User: The target is an AraC family transcriptional regulator from Sphingobacterium sp. CZ-2, possibly just one domain of it. How does this 82-residue minibinder sit on it?

Target: MEASKDTRNLKCSNIDLKIIKEIKTYLEENSHEDIHIVTLVRQFGINEFKLKTIFKQVYGITVMRYLRKCRMDRAQDMLVNTDLEIKEIAFLIGFKYAHHFSKVYQAHFHVLPKDARGHIYDNLLINKS

Starting binder: SERQRRYWKDIRAIIRLLMTGEPTPEEIREALRQLREMRRTTSNSILRLIIRWLIKYAEKRLRYSRGGRNREYQEEDDEDDE

Predicted structure:
């Protein structure tokens, strides 16, 4: 049986690809944690060069940018689906300060968290009759 | 539902305890008990996600209360190129 079908165009082992997939899942499930490249290297036993190179080759995005995306996607879910305060959402996704969260959120989604919630809420009321 | 509104109120109380209070280990253990009970009894996906994250945070905080902690949390903006 061949190694991995996902490795046909990549110079990496089947073991490396399995580890990279596990890391992606770990980021998705643990995005609120204090995660850095060093943390992942130590935890998963893959060197930093392989981690950065293979992850970007396979997924088209850097490890830390993907982590940021996971955090922002979860923040948006909380904004849409809950009445949590902005500072509570910031805390849950791992920010110490709500203002920093708001800046990162705005850079990612191009609206402030408070405006996104108000806009979504208004649209839901108007569109639902 | 009324049950979901009650769970959200309990979740927000736990968030405030962990975020702004300095809970004792006993208060953290009680929060964990409540979180685990809510996890068993809810099917709401966003609520289950928040519960899972709060459980992990609370467990980590119990570990670090024994030896110290490094809890300055900040989003890293500068890794776009790697």

Reply: The structures and binding effects here are all computed, not observed. In the binder's first helix, Trp8, Arg12, Ile15 and Met19 lie along the target's Thr82 to Leu92, with Arg12 forming salt bridges to Glu85 and Glu88. In its third helix, Ile46, Leu49, Ile50, Trp53, Leu54 and Tyr57 cover a surface that includes the target's His32, Arg74, Met78, Phe91 and Leu92. An acidic tail follows.

User: The binder's Glu79, in that tail, grazes the target's Ile37 and Thr62. What would you expect from Glu79 to Ser?

Reply: Expect roughly unchanged binding. Ser79 finds no lasting contact, and the glutamate probably contributes little. The starting design remains the parent, the best so far and the basis for the next mutant.

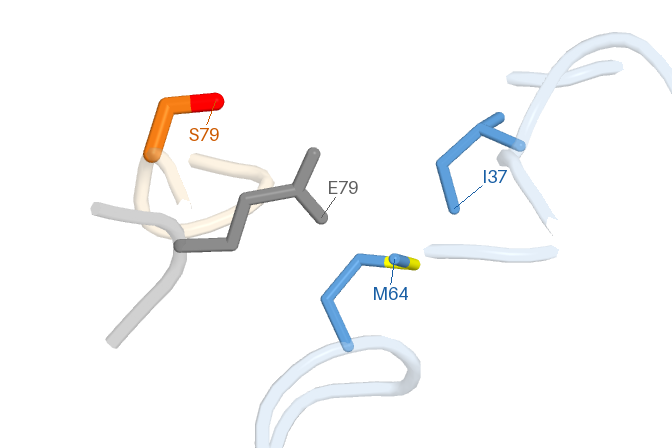
Glu79 to Ser near the target's Ile37 and Met64, with the old side chain gray, the new one orange and target residues blue. Only one of the repeated predictions is pictured each time, with dashes for its possible hydrogen bonds; a bond that most other predictions lack is treated as absent in the text.

User: Ile50 rests on the target's Met78 and Leu92, while Lys56 brushes Asn30, His32 and Glu33. Should I worry about combining Ile50 to Val with Lys56 to Ser?

Reply: No, the pair is predicted to enhance binding, and this mutant becomes the parent. Val50 keeps Met78, while Ser56 sits against His32 and hydrogen-bonds to its backbone. Smaller side chains may let the helix settle better, but neither substitution can be credited alone.

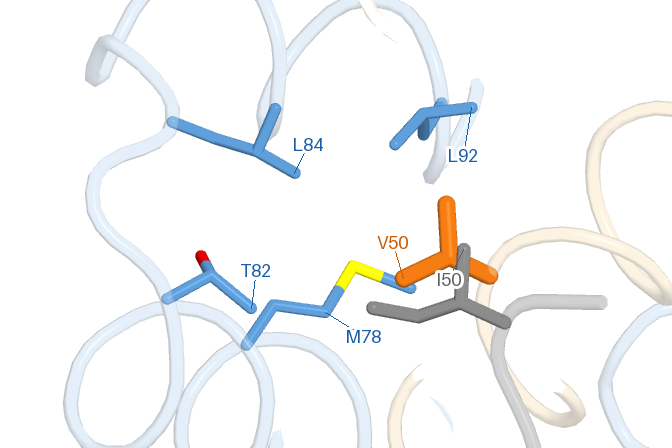
Ile50 to Val, with the target's Met78, Thr82, Leu84 and Leu92.

User: Asp81 only skims the target's Arg65. Does Asp81 to Leu improve on the parent?

Reply: No, predicted binding is on a par. The pose shifts and Leu81 has no steady partner, so a hydrophobic group seems to offer nothing here.

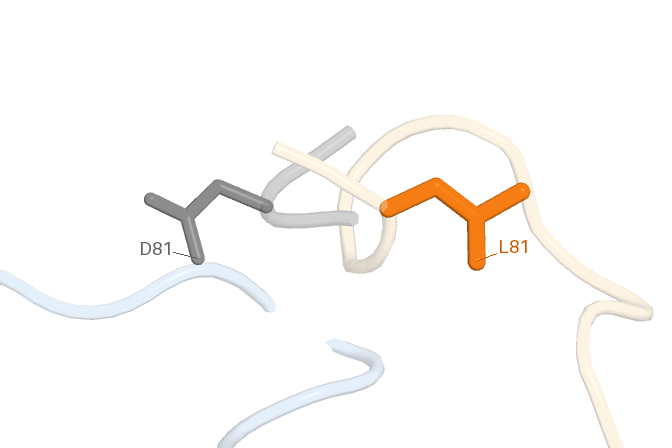
Asp81 to Leu, with the old binder overlaid on the new pose and no target residue close enough to draw.

User: The binder's Arg71 has no stable contact. Would Arg71 to Gly raise or lower binding?

Reply: Neither; the prediction is about the same. Gly71 is also unengaged, and salt bridges gained elsewhere may offset lost packing.

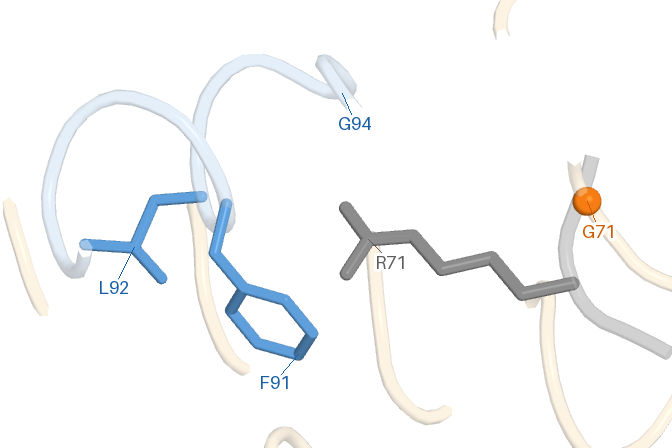
The binder's Arg71 to Gly, with the target's Phe91, Leu92 and Gly94.

User: Back to Asp81, at the edge of the target's Arg65. Is binding lower or higher after Asp81 to Glu?

Reply: Essentially the same, as modelled. The longer acid makes no reliable contact, again suggesting that this position matters little.

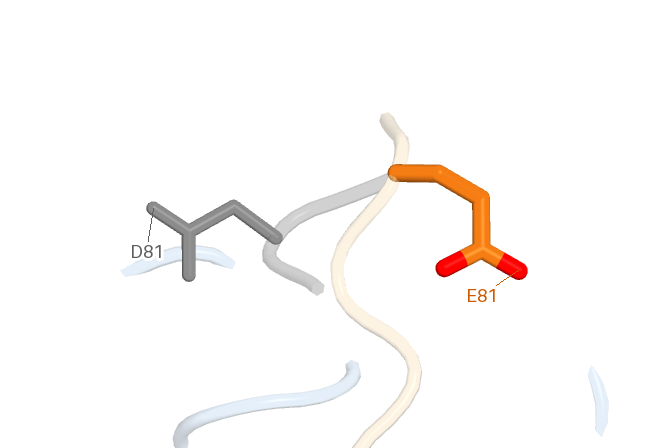
Asp81 to Glu, with the old binder overlaid on the new pose and no target residue within drawing range.

User: Ser56 hydrogen-bonds to the target's His32 backbone, and the binder's Arg71 is free. Does Ser56 to Thr with Arg71 to His make a stronger binder?

Reply: No, it is predicted to be equivalent. Thr56 gives up the hydrogen bond and leans on the target's Glu33, while His71 stays unengaged. That bond may be dispensable, though the paired substitution clouds the point.

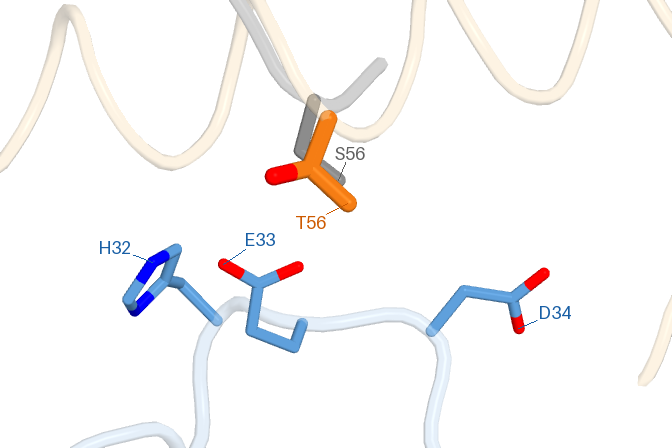
Ser56 to Thr, with the target's His32, Glu33 and Asp34.

User: What would you expect from Ser56 to Ala alone, at that same His32 contact?

Reply: Expect stronger binding, probably; this is the new parent. Ala56 nestles against His32 without the hydrogen bond, and the binder's Tyr64 gains one to the target's Asp34. Alanine favors helices more than serine or threonine does and has no hydroxyl to strip of water, which may explain the gain.

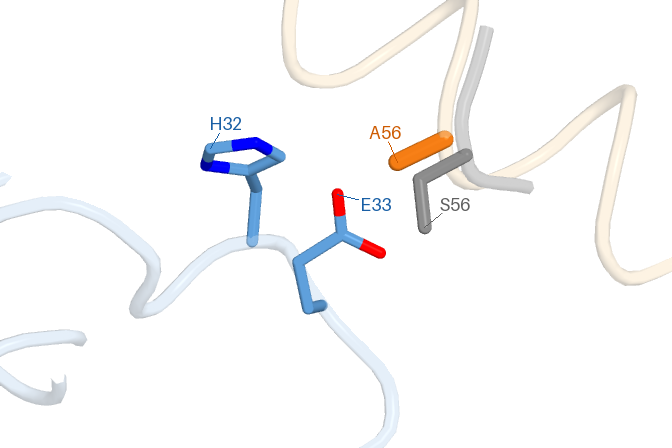
Ser56 to Ala, with the target's His32 and Glu33.

User: Leu18 touches the target's Phe91, and Ile46 now meets Asn81. Could Leu18 to Met with Ile46 to Leu hurt?

Reply: Yes, binding is predicted to worsen, so the parent stays. Met18 keeps Phe91 and Leu46 lies on Asp77 and Met78, but the pose moves. The binder's Arg12 loses a hydrogen bond to the target's Asp83 backbone, and Leu49 and Val50 lose packing. The new shapes may seat the helices less well, and either could be responsible.

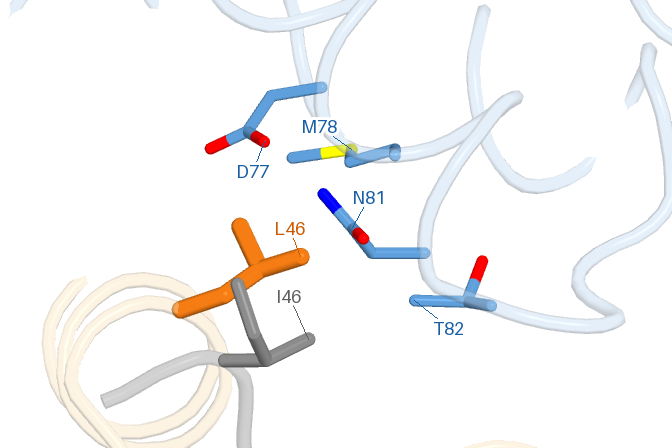
Ile46 to Leu, with the target's Asp77, Met78, Asn81 and Thr82.

User: Tyr64 hydrogen-bonds to the target's Asp34, and Asp80 forms a salt bridge with Arg65. Does Tyr64 to Asn with Asp80 to Ile improve on the parent?

Reply: No, computed binding is comparable. Both interactions disappear and the pose shifts. Such peripheral polar contacts are probably worth little because water competes for them.

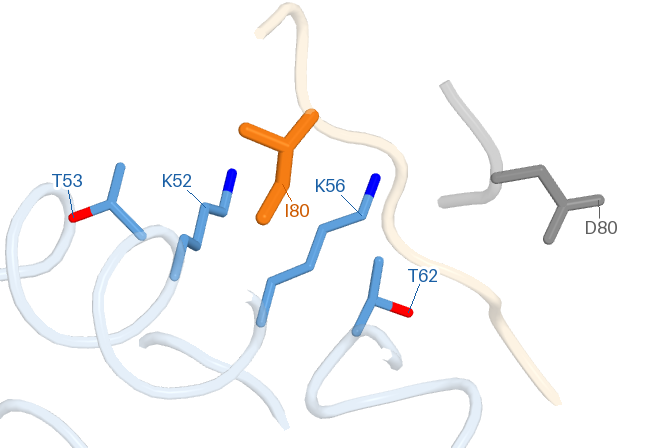
Asp80 to Ile, with the old binder overlaid on the new pose and the target's Lys52, Thr53, Lys56 and Thr62.

User: Met19 lies across the target's Lys87, Glu88 and Phe91. Would Met19 to Phe raise or lower binding?

Reply: Lower it, the prediction says, so Met19 stays. Phe19 touches Phe91 and Leu92 but leaves Lys87 and Glu88, and the binder's Leu18 and Tyr57 come off Phe91. A rigid ring probably cannot follow this surface as flexible methionine does.

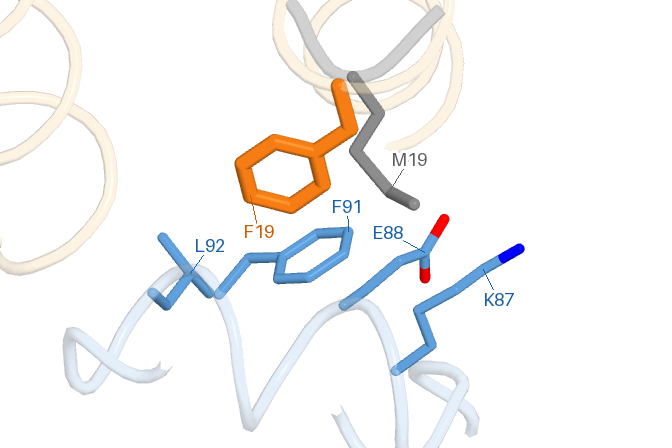
Met19 to Phe, with the target's Lys87, Glu88, Phe91 and Leu92.

User: Glu72 has no steady partner on the target. Is binding lower or higher after Glu72 to Leu?

Reply: Neither, as modelled. Leu72 merely brushes the target's Gly94, likely burying too little surface to matter.

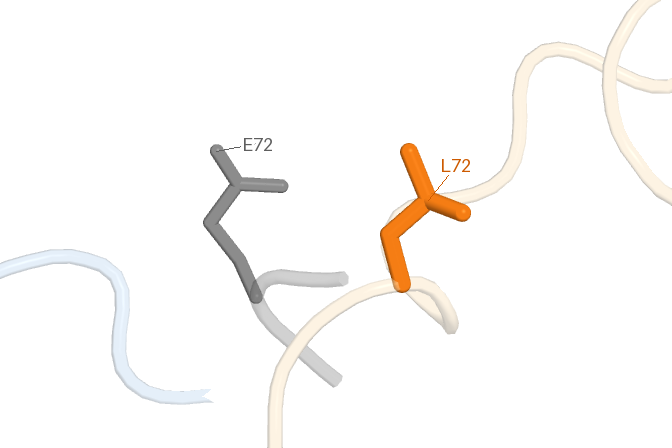
Glu72 to Leu, with the old binder overlaid on the new pose and no target residue near enough to show.

User: Returning to Met19 on the target's Lys87, Glu88 and Phe91, is the Met19 to Thr mutant stronger than the parent?

Reply: No, it is predicted to be weaker and is dropped. Thr19 reaches only Phe91, which the binder's Leu18 again leaves. With both a ring and a short branched side chain faring worse, the site seems to need length and flexibility together.

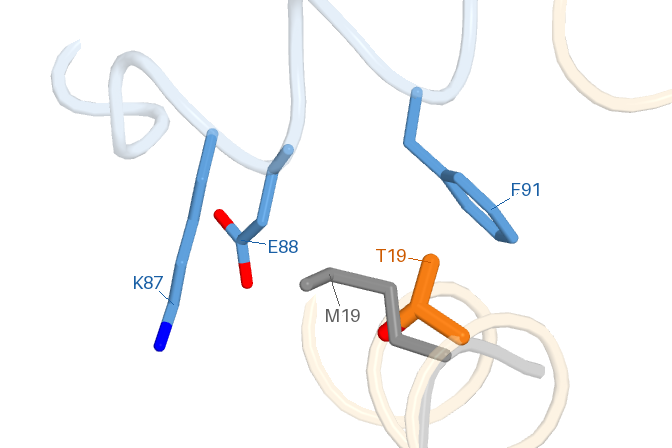
Met19 to Thr, with the target's Lys87, Glu88 and Phe91.

User: Ile15 sits against the target's Glu88 in this parent. What would you expect from Ile15 to Asp?

Reply: Expect much weaker binding. The mutant cannot be placed on the target with confidence, so its contacts are unknown and Ile15 stays. Aspartate would put a negative charge beside Glu88 and the hydrophobic Leu84, Phe91 and Leu92, likely incurring both repulsion and the cost of burying a charge.

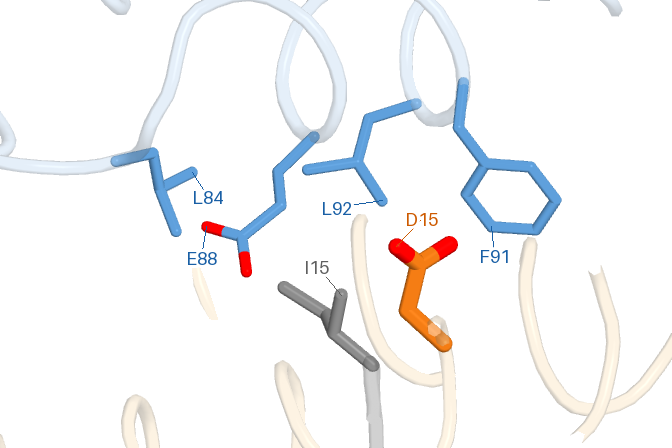
Ile15 to Asp, with the target's Leu84, Glu88, Phe91 and Leu92.

User: Trp53 spreads over the target's Ser31, His32, Arg71, Arg74, Met78, Leu92 and Ile93. Should I worry about Trp53 to Ile?

Reply: No, it is predicted to enhance binding, and it becomes the parent. Ile53 keeps only His32 and Leu92, but the binder's Ile15 and Val50 now reach Leu92, and Ile46 reaches Thr82. Some other contacts go, including Met19 with Glu88. The bulky indole may have kept its neighbors from closing in, so a residue's wide reach need not mean a good fit.

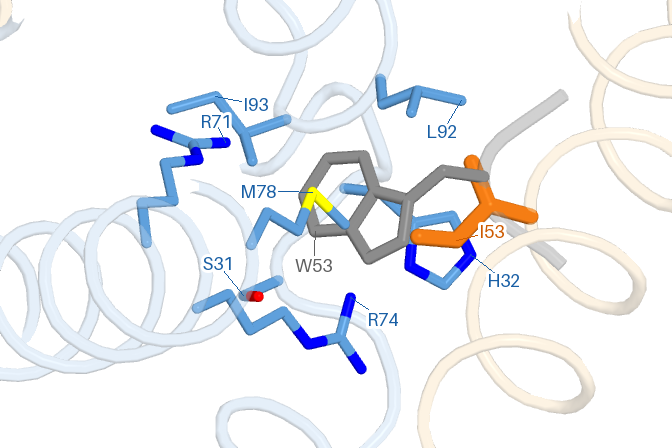
Trp53 to Ile, with the target's Ser31, His32, Arg71, Arg74, Met78, Leu92 and Ile93.

User: Glu75 grazes the target's Tyr97 and His100. Does Glu75 to Asp improve on this parent?

Reply: No, predicted binding is on a par. Asp75 holds no lasting contact, and there is probably little to lose.

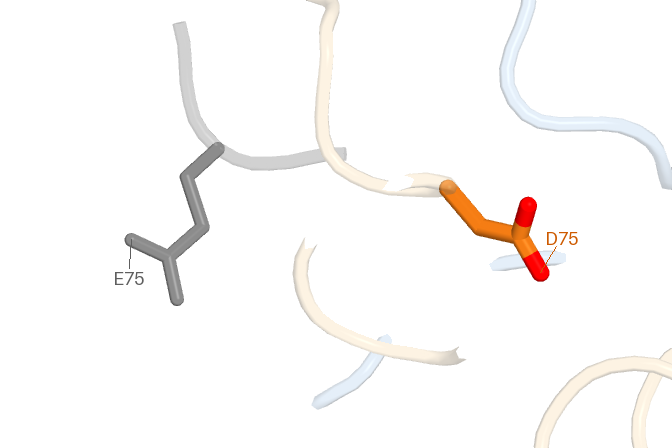
Glu75 to Asp, with the old binder overlaid on the new pose and no target residue close enough to draw.

User: The binder's Arg71 now hydrogen-bonds to the backbone of the target's Phe91. Would Arg71 to Tyr raise or lower binding?

Reply: Neither; binding is expected to stay about level. Tyr71 instead hydrogen-bonds to the backbone of the target's His32, Glu33 and Asp34, and rests on Asp34. The tail seems to exchange partners without much net gain.

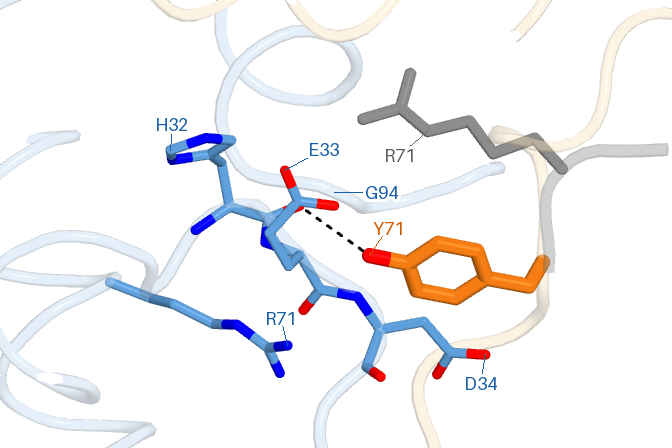
The binder's Arg71 to Tyr, with the old binder overlaid on the new pose and the target's His32, Glu33, Asp34, Arg71 and Gly94.

User: Gln74 leans on the target's Arg71. Is binding lower or higher after Gln74 to His?

Reply: Essentially the same in the prediction, so the parent stands. His74 hydrogen-bonds to the target's Arg71 and the backbone of Ile93 and Gly94, and packs against Arg71, Gly94 and Phe95. These added contacts do not explain the flat result.

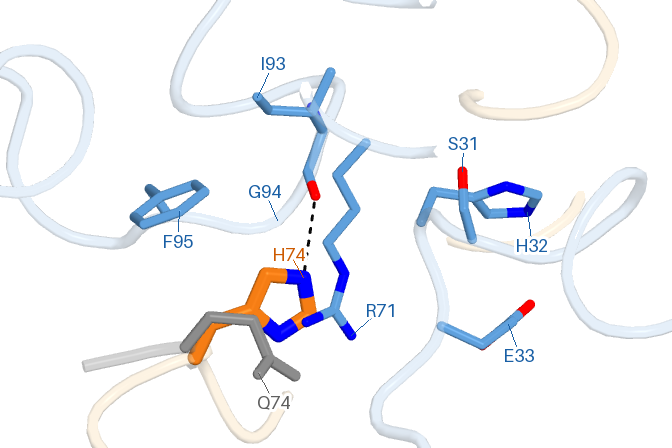
Gln74 to His, with the target's Ser31, His32, Glu33, Arg71, Ile93, Gly94 and Phe95.

User: Which design is best overall?

Reply: The one carrying Ile50 to Val, Trp53 to Ile and Lys56 to Ala. It is predicted to bind far better than the start, with a confidently modelled interface.

Final binder: SERQRRYWKDIRAIIRLLMTGEPTPEEIREALRQLREMRRTTSNSILRLVIRILIAYAEKRLRYSRGGRNREYQEEDDEDDE

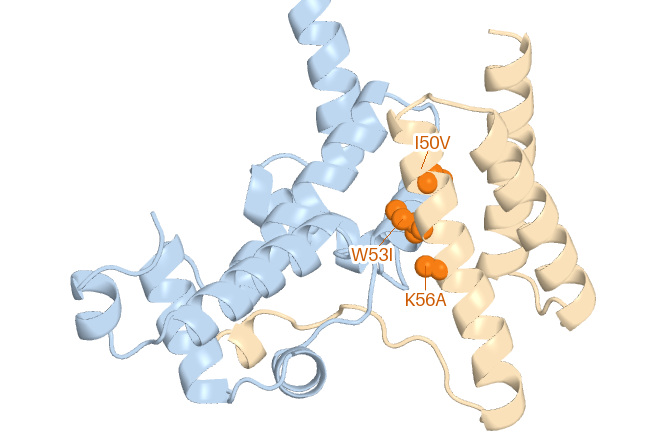
The final complex, with the target pale blue, the binder pale orange and side chains that differ from the start as orange spheres.

User: So what does this target want from a binder?

Reply: The predictions favor close hydrophobic packing around the target's Phe91 and Leu92, supplied by the binder's Ile15, Leu18, Met19, Val50, Ile53, Leu54 and Tyr57. They favor a nonpolar residue at 15, long and flexible methionine at 19, compact isoleucine at 53 and small alanine at 56, near the target's His32. Val50 is supported only as part of a pair. The binder's Trp8, Ile46 and Leu49 extend the packing, and Arg12 complements the target's Glu85 and Glu88, though none is varied alone.

The predictions argue against aspartate at 15, phenylalanine or threonine at 19, tryptophan's bulk at 53, and Met18 combined with Leu46. Tail substitutions leave predicted binding about the same even when they add contacts, so the fit of the first and third helices deserves the attention.